Antibody swaps against a threonyl-tRNA synthetase editing domain

The target is a threonyl-tRNA synthetase editing domain-containing protein from the TACK group of archaea. Its site is mainly a strand and the loop that follows it, near the N-terminus.

Target sequence: MRILLIHAEKFWWKVTKPVRIPIRDEITSENSEGEFENVLVAFTCVEADDEENFEEKCMKAVESIIEVSSRIGVKSVIIYPYAHLSNKLGGLETTIKILRIITTILSEKGLKVKQSPFGYYKEFILHCKGHPLSESLRVI

Starting antibody Fv: VH: EVKLLESGGGLVQPGGSQKLSCAASGFIFSLSFMSWVRQAPGKGLEWIGEIDTDNSNINYTPSLKDKFIISRDNAKNTLYLQMSKVRSEDTALYYCARLGPHLGLYWGQGTTLTVSS VL: DIVMTQAAFSNPVTLGTSASISCRSSKSILSSDGGNLLYWYLQKPGQSPQLLIYQASNRASGVPDRFSSSGSGTDFTLRISRVEAEDVGVYYCAQDNRYSVTFGGGTKLEIK

Predicted structure:
């Protein structure tokens, strides 16, 4: 699993088009678009190897996100599905399951968490803050 | 609640043209793939085609490709089926359908086209 | 060109017993990234088709647990445990190859 963590001054997405794949998140007016300020964006790529030990992988992902969240002082997190970080992608069912588990655990630990919907093309605007902790890649 | 309401059926003479409409509500129409399916009296289901979220990409059953034109108007939440040079074998119940996130179809009630001979 | 084949009639069944409906594709529909894109629809008398099963084995929302489906590749089976009078109708299988949909000819469920 690869997670690119970005501390954003502003982050916005809008769903533009579904991908014609057999498994997508349901889309609503509440999750088709989002606008956020001072947020930690987790660009998340689930990989094929994540299926075997998915519980351990999810906990390591949660720990990595919380570590960065604490260091930058931000409690608002966006889980953003982002397949472009790897050429060894996980299956569709495994990806949706892992993203949902990570989102749920982070929320249970007191973070304000929003997941961008899986299975859609999206436009986005990202203003990375540019301080020394603004960007990190985690390989799990 | 997903609702699909077809209209524009009725009696058409052989060689004529007809345009069917499907009014959609209860989902984000502009983010949904849509399909037309027909059923001749006493026969099975025949897939006509599927349209992408805009008018740029449409897939048809190959044998029906030159008979039908599928289009949509996202501002009106409406799907269309244009037919030309209709024949008696085009007499059928025409269904509008939404493609769900699992690629399963969710159907309207259909509208009947009758081609008089 | 994928052809979906069904028998036009099931063997008649007694209410409360099991029924099985078969569907066969002319080519394997097993996909590496989506499994078997096979769907079951029920058309009750005078009604539009309703989705029962998606992706070979998953029940659609609101479908009773007496409906189940199995199979892979070319051979698929819909099972109805404890058949009820409301289950009467025509059952269609369908494949989706991501570009087009093909329906089987439909199987009429008959009750003794």
């Amino acid at each position: 699993m690869r997670i690119l963590l970005i501390h954003a001054e502003k982050f916005w997405w809008k769903v533009t088009k579904p991908v014609r794949i057999p498994i997508r998140d349901e889309i609503t007016s509440e999750n088709s678009e989002g606008e956020f300020e001072n947020v930690l964006v987790a660009f998340t790529c689930v990989e094929a190897d994540d299926e075997e030990n998915f519980e351990e992988k999810c906990m390591k992902a949660v720990e990595s996100i919380i570590e960065v969240s604490s260091r930058i002082g931000v409690k608002s997190v966006i889980i953003y599905p982002y397949a472009h970080l790897s050429n060894k992608l996980g299956g569709l069912e495994t990806t949706i399951k892992i993203l949902r588990i990570i989102t749920t655990i982070l929320s249970e630990k007191g973070l304000k968490v929003k997941q961008s919907p899986f299975g859609y093309y999206k436009e986005f605007i990202l203003h990375c803050k540019g301080h020394p902790l603004s960007e990190s890649l985690r390989v799990i | 609640e997903v609702k699909l309401l077809e209209s524009g059926g009725g009696l058409v003479q052989p060689g004529g043209s007809q345009k069917l409409s499907c009014a959609a509500s209860g989902f984000i129409f502009s983010l949904s793939f849509m399909s037309w399916v027909r059923q001749a009296p006493g026969k099975g289901l025949e897939w006509i085609g599927e349209i992408d979220t805009d008018n740029s990409n449409i897939n048809y059953t190959p044998s029906l490709k030159d008979k039908f034109i599928i289009s949509r108007d996202n501002a009106k939440n409406t799907l269309y089926l244009q037919m030309s040079k209709v024949r008696s074998e085009d007499t059928a119940l025409y269904y509008c359908a939404r493609l769900g996130p699992h690629l399963g179809l969710y159907w309207g009630q259909g509208t009947t086209l009758t081609v008089s001979s | 060109d994928i052809v979906m084949t069904q028998a036009a009639f099931s063997n008649p069944v007694t209410l409360g017993t099991s029924a099985s409906i078969s569907c066969r594709s002319s080519k394997s529909i097993l996909s590496s990234d989506g499994g078997n894109l096979l769907y079951w629809y029920l058309q009750k008398p005078g009604q539009s088709p309703q989705l029962l099963i998606y992706q070979a084995s998953n029940r659609a929302s609101g479908v009773p647990d007496r409906f189940s489906s199995s199979g892979s590749g070319t051979d698929f089976t819909l099972r109805i445990s404890r058949v009820e009078a409301e289950d009467v109708g025509v059952y269609y299988c369908a494949q989706d190859n991501r570009y087009s949909v093909t329906f089987g000819g439909g199987t009429k469920l008959e009750i003794k």

Nothing here is measured: every structure and every effect on binding is a computed prediction. Numbering runs sequentially along each chain and follows no antibody scheme. Each step alters the parent, meaning the best design so far.

The target strand presents V15, K17 and P18, and the loop mixes charged R20, R24 and E26 with nonpolar I21, P22 and I27. At the start, heavy-chain CDR-H1 and CDR-H2 cover the strand, while both chains meet the loop.

1. Heavy-chain P101L is predicted to be strongly unfavorable for binding. In the parent, this CDR-H3 proline rests against target R24 and E26. The variant cannot be placed reliably on the target, so its contacts are unknown, but leucine may be too bulky here. The parent stays.

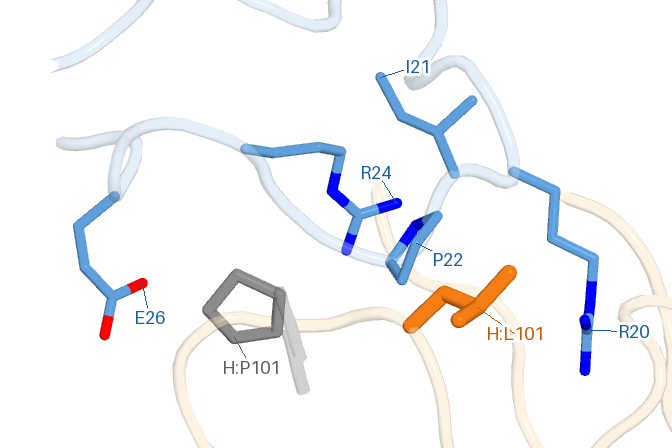
Heavy-chain P101L laid onto the parent's pose, with the old side chain gray, the new one orange, and target R20, I21, P22, R24 and E26 blue. These views use one predicted model apiece and draw its polar contacts as dashes; the text counts only contacts that most of the models share.

2. According to the prediction, heavy-chain F33A with heavy-chain D52R greatly decreases binding. Heavy-chain F33 in CDR-H1 lies against target P18 and R20, while heavy-chain D52 in CDR-H2 forms a salt bridge with target K17. No dependable complex emerges for the variant. Lost packing, repulsion between positive charges, or both could be responsible, and neither swap is kept.

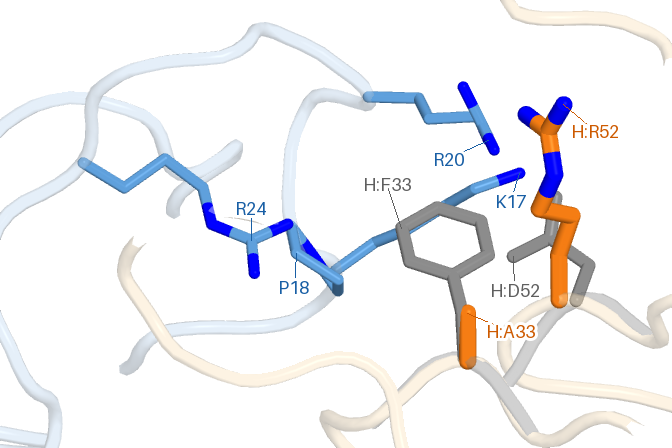
Heavy-chain F33A and D52R laid onto the parent's pose, near target K17, P18, R20 and R24.

3. Heavy-chain N57D with light-chain D96I is modelled as an affinity-enhancing change. Heavy-chain position 57, in CDR-H2, has no lasting target contact before or after. Light-chain position 96, in CDR-L3, trades a salt bridge with target R20 for a glancing touch, and heavy-chain L103 loses target I21. These contacts do not explain the gain. Both swaps carry forward.

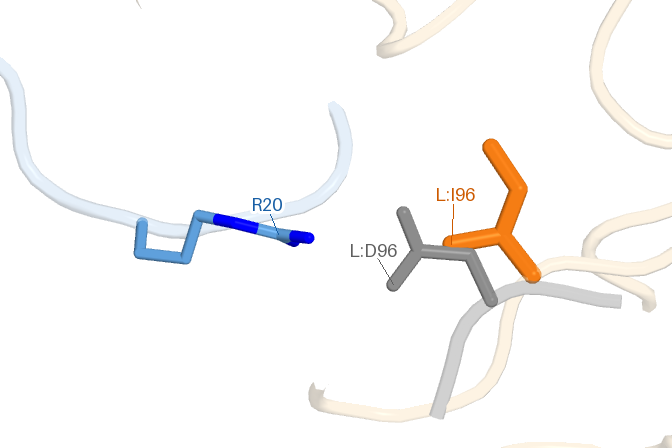
Light-chain D96I beside target R20.

4. The binder with heavy-chain L31G is predicted to be far weaker than the parent. This CDR-H1 leucine covers target V15, and without it the docking becomes uncertain. Glycine probably removes a useful hydrophobic contact and may also loosen the loop. The leucine stays.

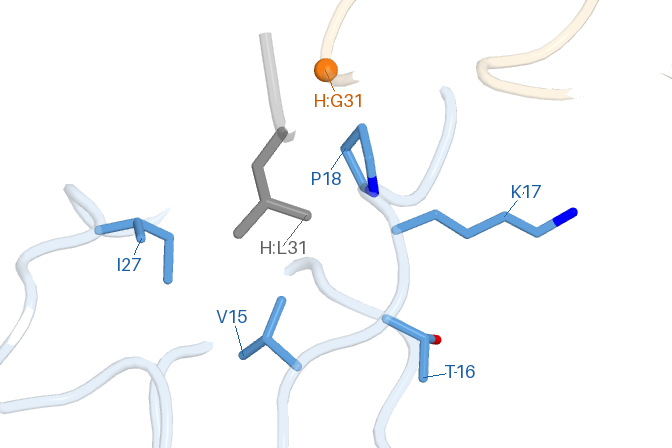
Heavy-chain L31G with target V15, T16, K17, P18 and I27.

5. Consider heavy-chain G100I: computed affinity is sharply lowered. The CDR-H3 glycine only grazes target R24, and the variant has no trustworthy placement. Glycine allows tight spacing and backbone angles that other residues resist, which this loop may need. The swap is dropped.

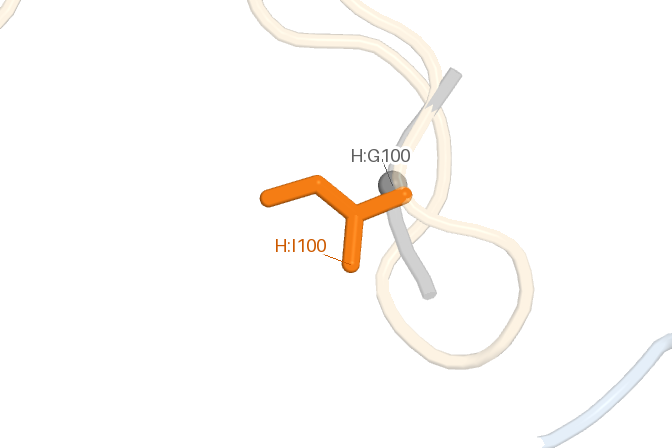
Heavy-chain G100I, with no target residue near enough to draw.

6. Light-chain R98G has a favorable predicted effect on binding. The CDR-L3 arginine hardly meets target R20, whereas the glycine hydrogen-bonds to it through the backbone. Heavy-chain D52 also gains a salt bridge with target R20, though light-chain L37 loses its packing with target P22. Removing a bulky positive neighbor plausibly helps the target arginine settle. This becomes the parent.

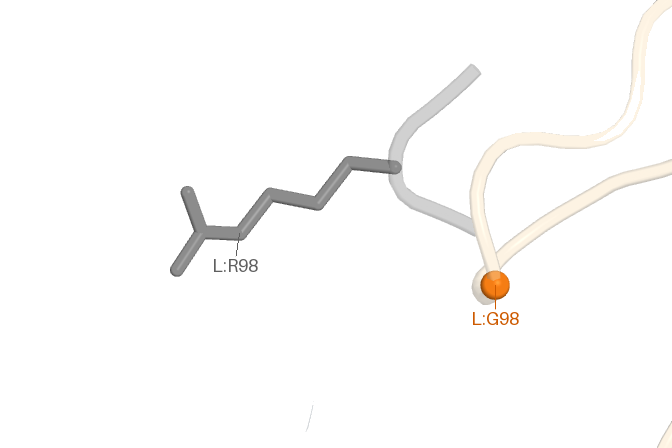
Light-chain R98G, with the old binder laid onto the new pose and no target residue near enough to draw.

7. According to the model, heavy-chain F33V greatly decreases binding. Valine still meets target R20 but no longer reaches target P18. Contacts gained elsewhere with target I21, P22 and R24 fail to compensate, suggesting that the broad aromatic ring fills this spot much better than a small branched group. Phenylalanine stays.

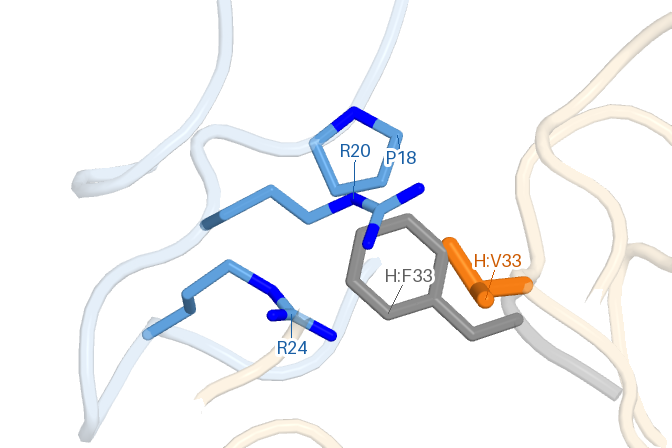
Heavy-chain F33V with target P18, R20 and R24.

8. Heavy-chain D57G is roughly affinity-neutral in the modelled complex. The aspartate only brushes target R20, and glycine makes no persistent contact. This side chain therefore seems to contribute little. The parent keeps its aspartate.

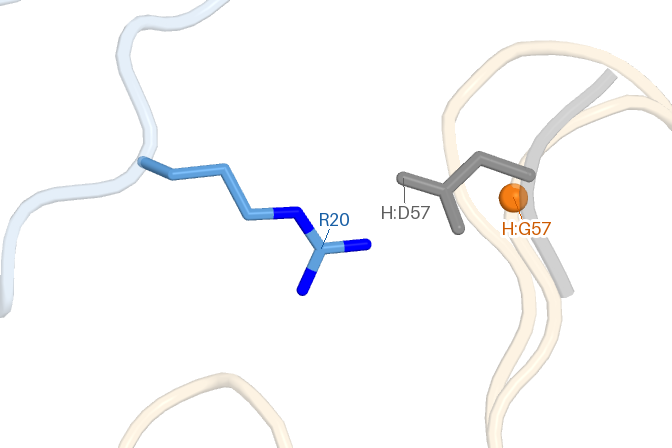
Heavy-chain D57G near target R20.

9. With heavy-chain F33P, the binder is expected to be far weaker than the parent. Packing against target P18 and R20 shrinks to a faint contact with P18. Proline's small ring offers much less surface than phenylalanine's and may also distort the backbone. The swap is discarded.

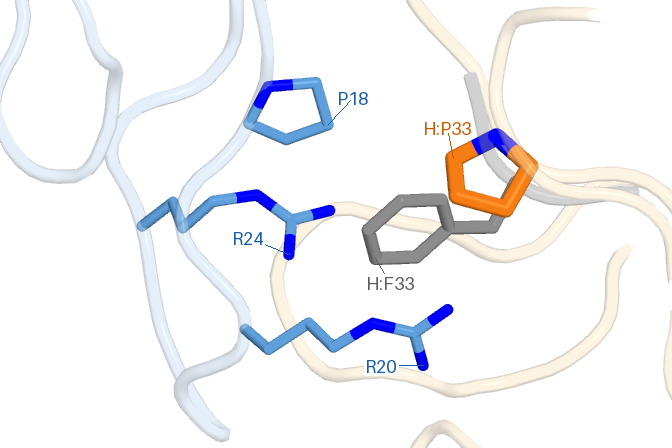
Heavy-chain F33P with target P18, R20 and R24.

10. Consider heavy-chain D52S: predicted affinity falls steeply. The salt bridge with target R20 disappears, and serine merely skims target K17. Heavy-chain L103 and light-chain L37 gain packing against target R20 and P22, respectively, but this apparently cannot replace a negative charge beside two basic residues. Aspartate stays.

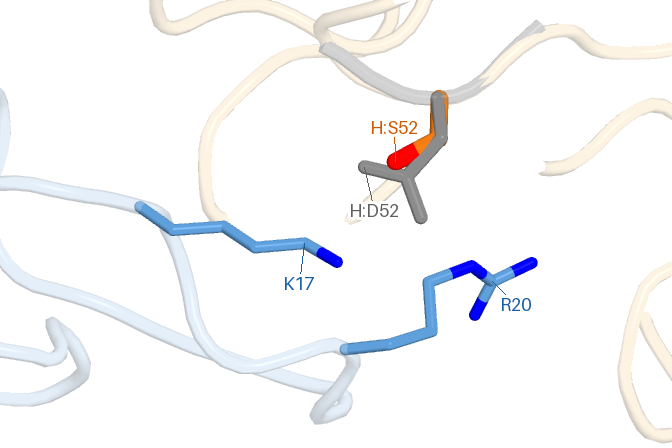
Heavy-chain D52S with target K17 and R20.

11. Light-chain I96D with light-chain Y99K is computed to be strongly unfavorable for binding. In CDR-L3, the restored aspartate bridges to target R20, but lysine scarcely touches that arginine, which the tyrosine had lain against. Heavy-chain D52 loses its own bridge to it, although packing grows elsewhere. Lost aromatic contact, added positive charge or competition between acids could each matter. Neither swap is kept.

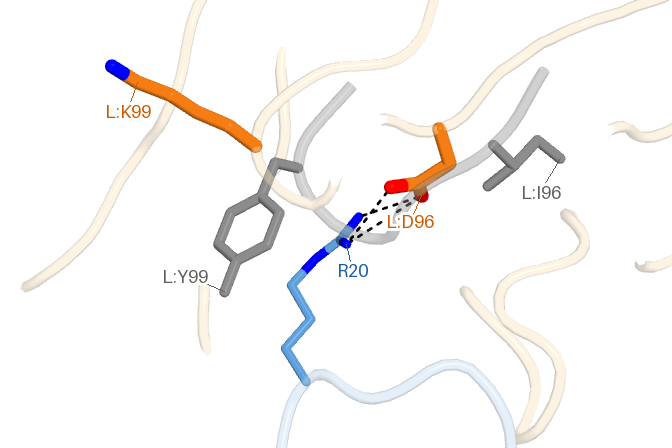
Light-chain I96D and Y99K around target R20.

12. According to the prediction, heavy-chain F33I with light-chain L37F greatly decreases binding. Isoleucine retains contact with target P18 and R20, and the new CDR-L1 phenylalanine sits against target P22, which leucine only grazed. The contacts leave the loss unexplained. Steps 7 and 9 cast suspicion on the missing heavy-chain ring, but either swap could contribute. The parent stands.

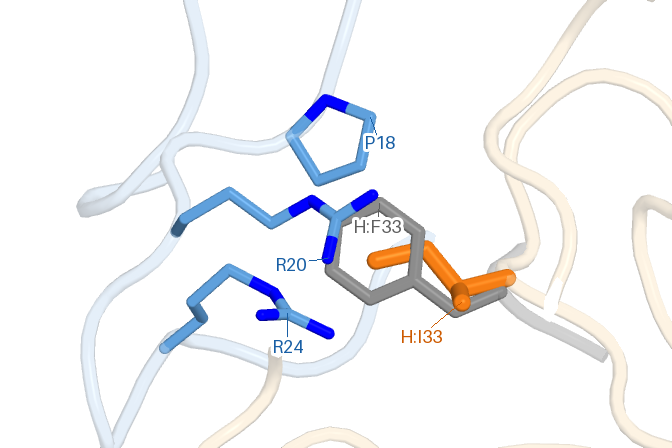
Heavy-chain F33I with target P18, R20 and R24.

13. Heavy-chain R98N is modelled as a strongly affinity-reducing change. This CDR-H3 arginine pairs with target E26, whereas the shorter, neutral asparagine holds no target contact. Heavy-chain P101 also shifts from target E26 to P22 and loses its backbone hydrogen bond with target R24, while heavy-chain L103 leaves P22. The damage may reflect this wider loop rearrangement. Arginine stays.

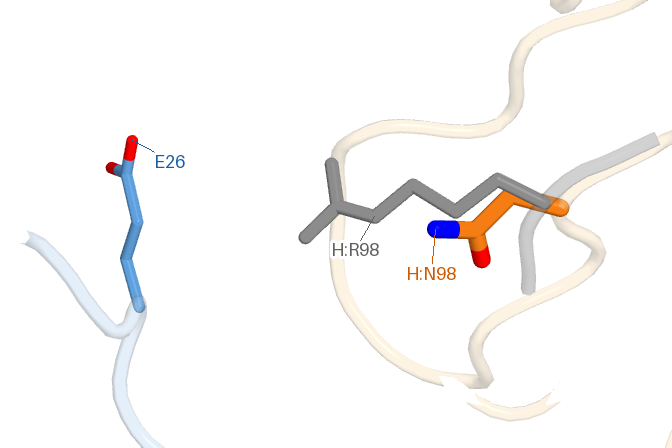
Heavy-chain R98N near target E26.

14. The binder with heavy-chain L103F is predicted to be stronger than the parent. At this CDR-H3 position, leucine meets only target P22, whereas phenylalanine spans target R20, I21 and P22. Light-chain L37 also regains its packing with target P22. The larger, flat ring seems to cover this stretch more completely. This becomes the parent.

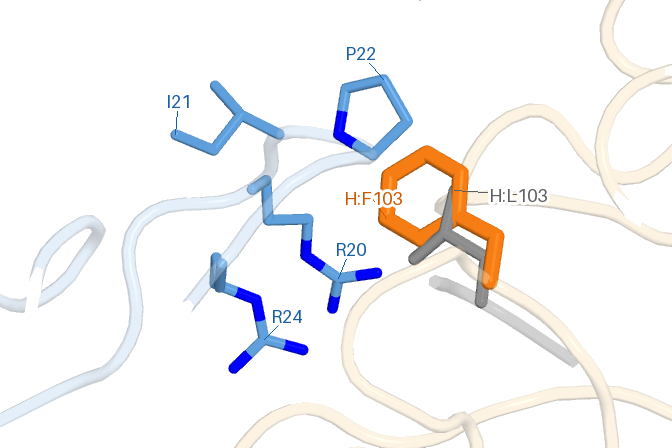
Heavy-chain L103F with target R20, I21, P22 and R24.

15. Consider light-chain L37Y with light-chain G98A: computed affinity is lowered. Tyrosine rests on target P22 as leucine did, and heavy-chain P101 gains contact with target D25, but alanine loses the backbone hydrogen bond to target R20. That loss is a plausible cause, although the tyrosine's bulk may also count. Both swaps are dropped.

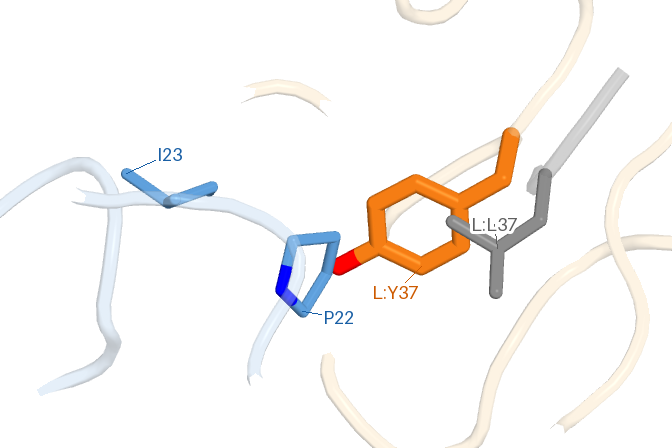
Light-chain L37Y with target P22 and I23.

16. Heavy-chain G100S has a strongly unfavorable predicted effect. A marginal contact with target R24 becomes one with target E26, and heavy-chain F103 loses all its packing on target R20, I21 and P22. New contacts elsewhere with target D25 and the R20 backbone do not make up for it. Even a small side chain appears to reshape CDR-H3, so glycine stays.

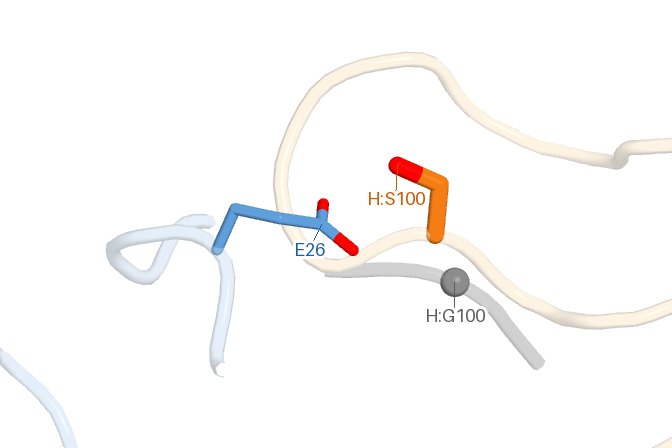
Heavy-chain G100S near target E26.

17. According to the model, heavy-chain P101A with light-chain Y99V leaves binding about the same. Alanine keeps the backbone hydrogen bond and packing with target R24, and valine still lies against target R20. Target E26 loses both the proline contact and its salt bridge with heavy-chain R98, which suggests that step 13 cost more than that bridge alone. The parent is retained.

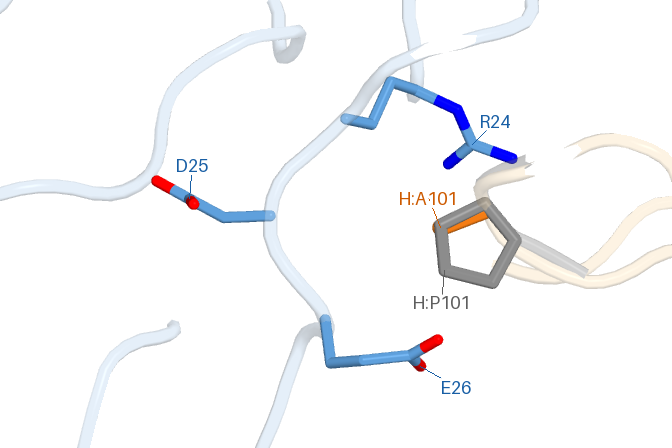
Heavy-chain P101A with target R24, D25 and E26.

The best design comes from step 14 and is predicted to bind far better than the start, with a confidently modelled interface. It carries heavy-chain N57D and L103F, and light-chain D96I and R98G.

Final sequence: VH: EVKLLESGGGLVQPGGSQKLSCAASGFIFSLSFMSWVRQAPGKGLEWIGEIDTDNSDINYTPSLKDKFIISRDNAKNTLYLQMSKVRSEDTALYYCARLGPHFGLYWGQGTTLTVSS VL: DIVMTQAAFSNPVTLGTSASISCRSSKSILSSDGGNLLYWYLQKPGQSPQLLIYQASNRASGVPDRFSSSGSGTDFTLRISRVEAEDVGVYYCAQINGYSVTFGGGTKLEIK

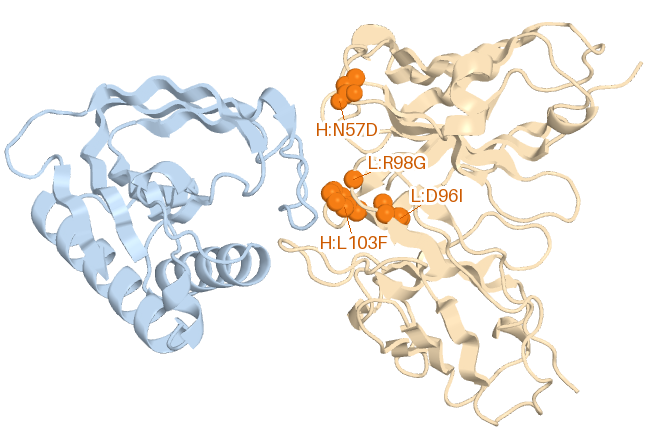
The final complex, with the target pale blue, the binder pale orange, and side chains that differ from the start as orange spheres.

The predictions favor a binder that surrounds target R20 with acids at heavy-chain E50 and D52, aromatic rings at heavy-chain F33 and F103, and a backbone hydrogen bond from light-chain G98. The same residues reach its neighbors: heavy-chain D52 pairs with target K17, and the rings cover target P18, I21 and P22. On the flanks, the predictions favor hydrophobic heavy-chain L31 against target V15, and a CDR-H3 that keeps heavy-chain R98 facing target E26, glycine at 100 and a compact residue at 101. Heavy-chain position 57 looks tolerant, and light-chain position 99 accepts valine in the one pairing tried.

The predictions disfavor removing the ring at heavy-chain position 33, the charge at heavy-chain 52 or 98, or the side chain at heavy-chain 31. They also argue against adding bulk at heavy-chain 100 or 101 and, less certainly, against placing positive CDR-L3 side chains beside target R20.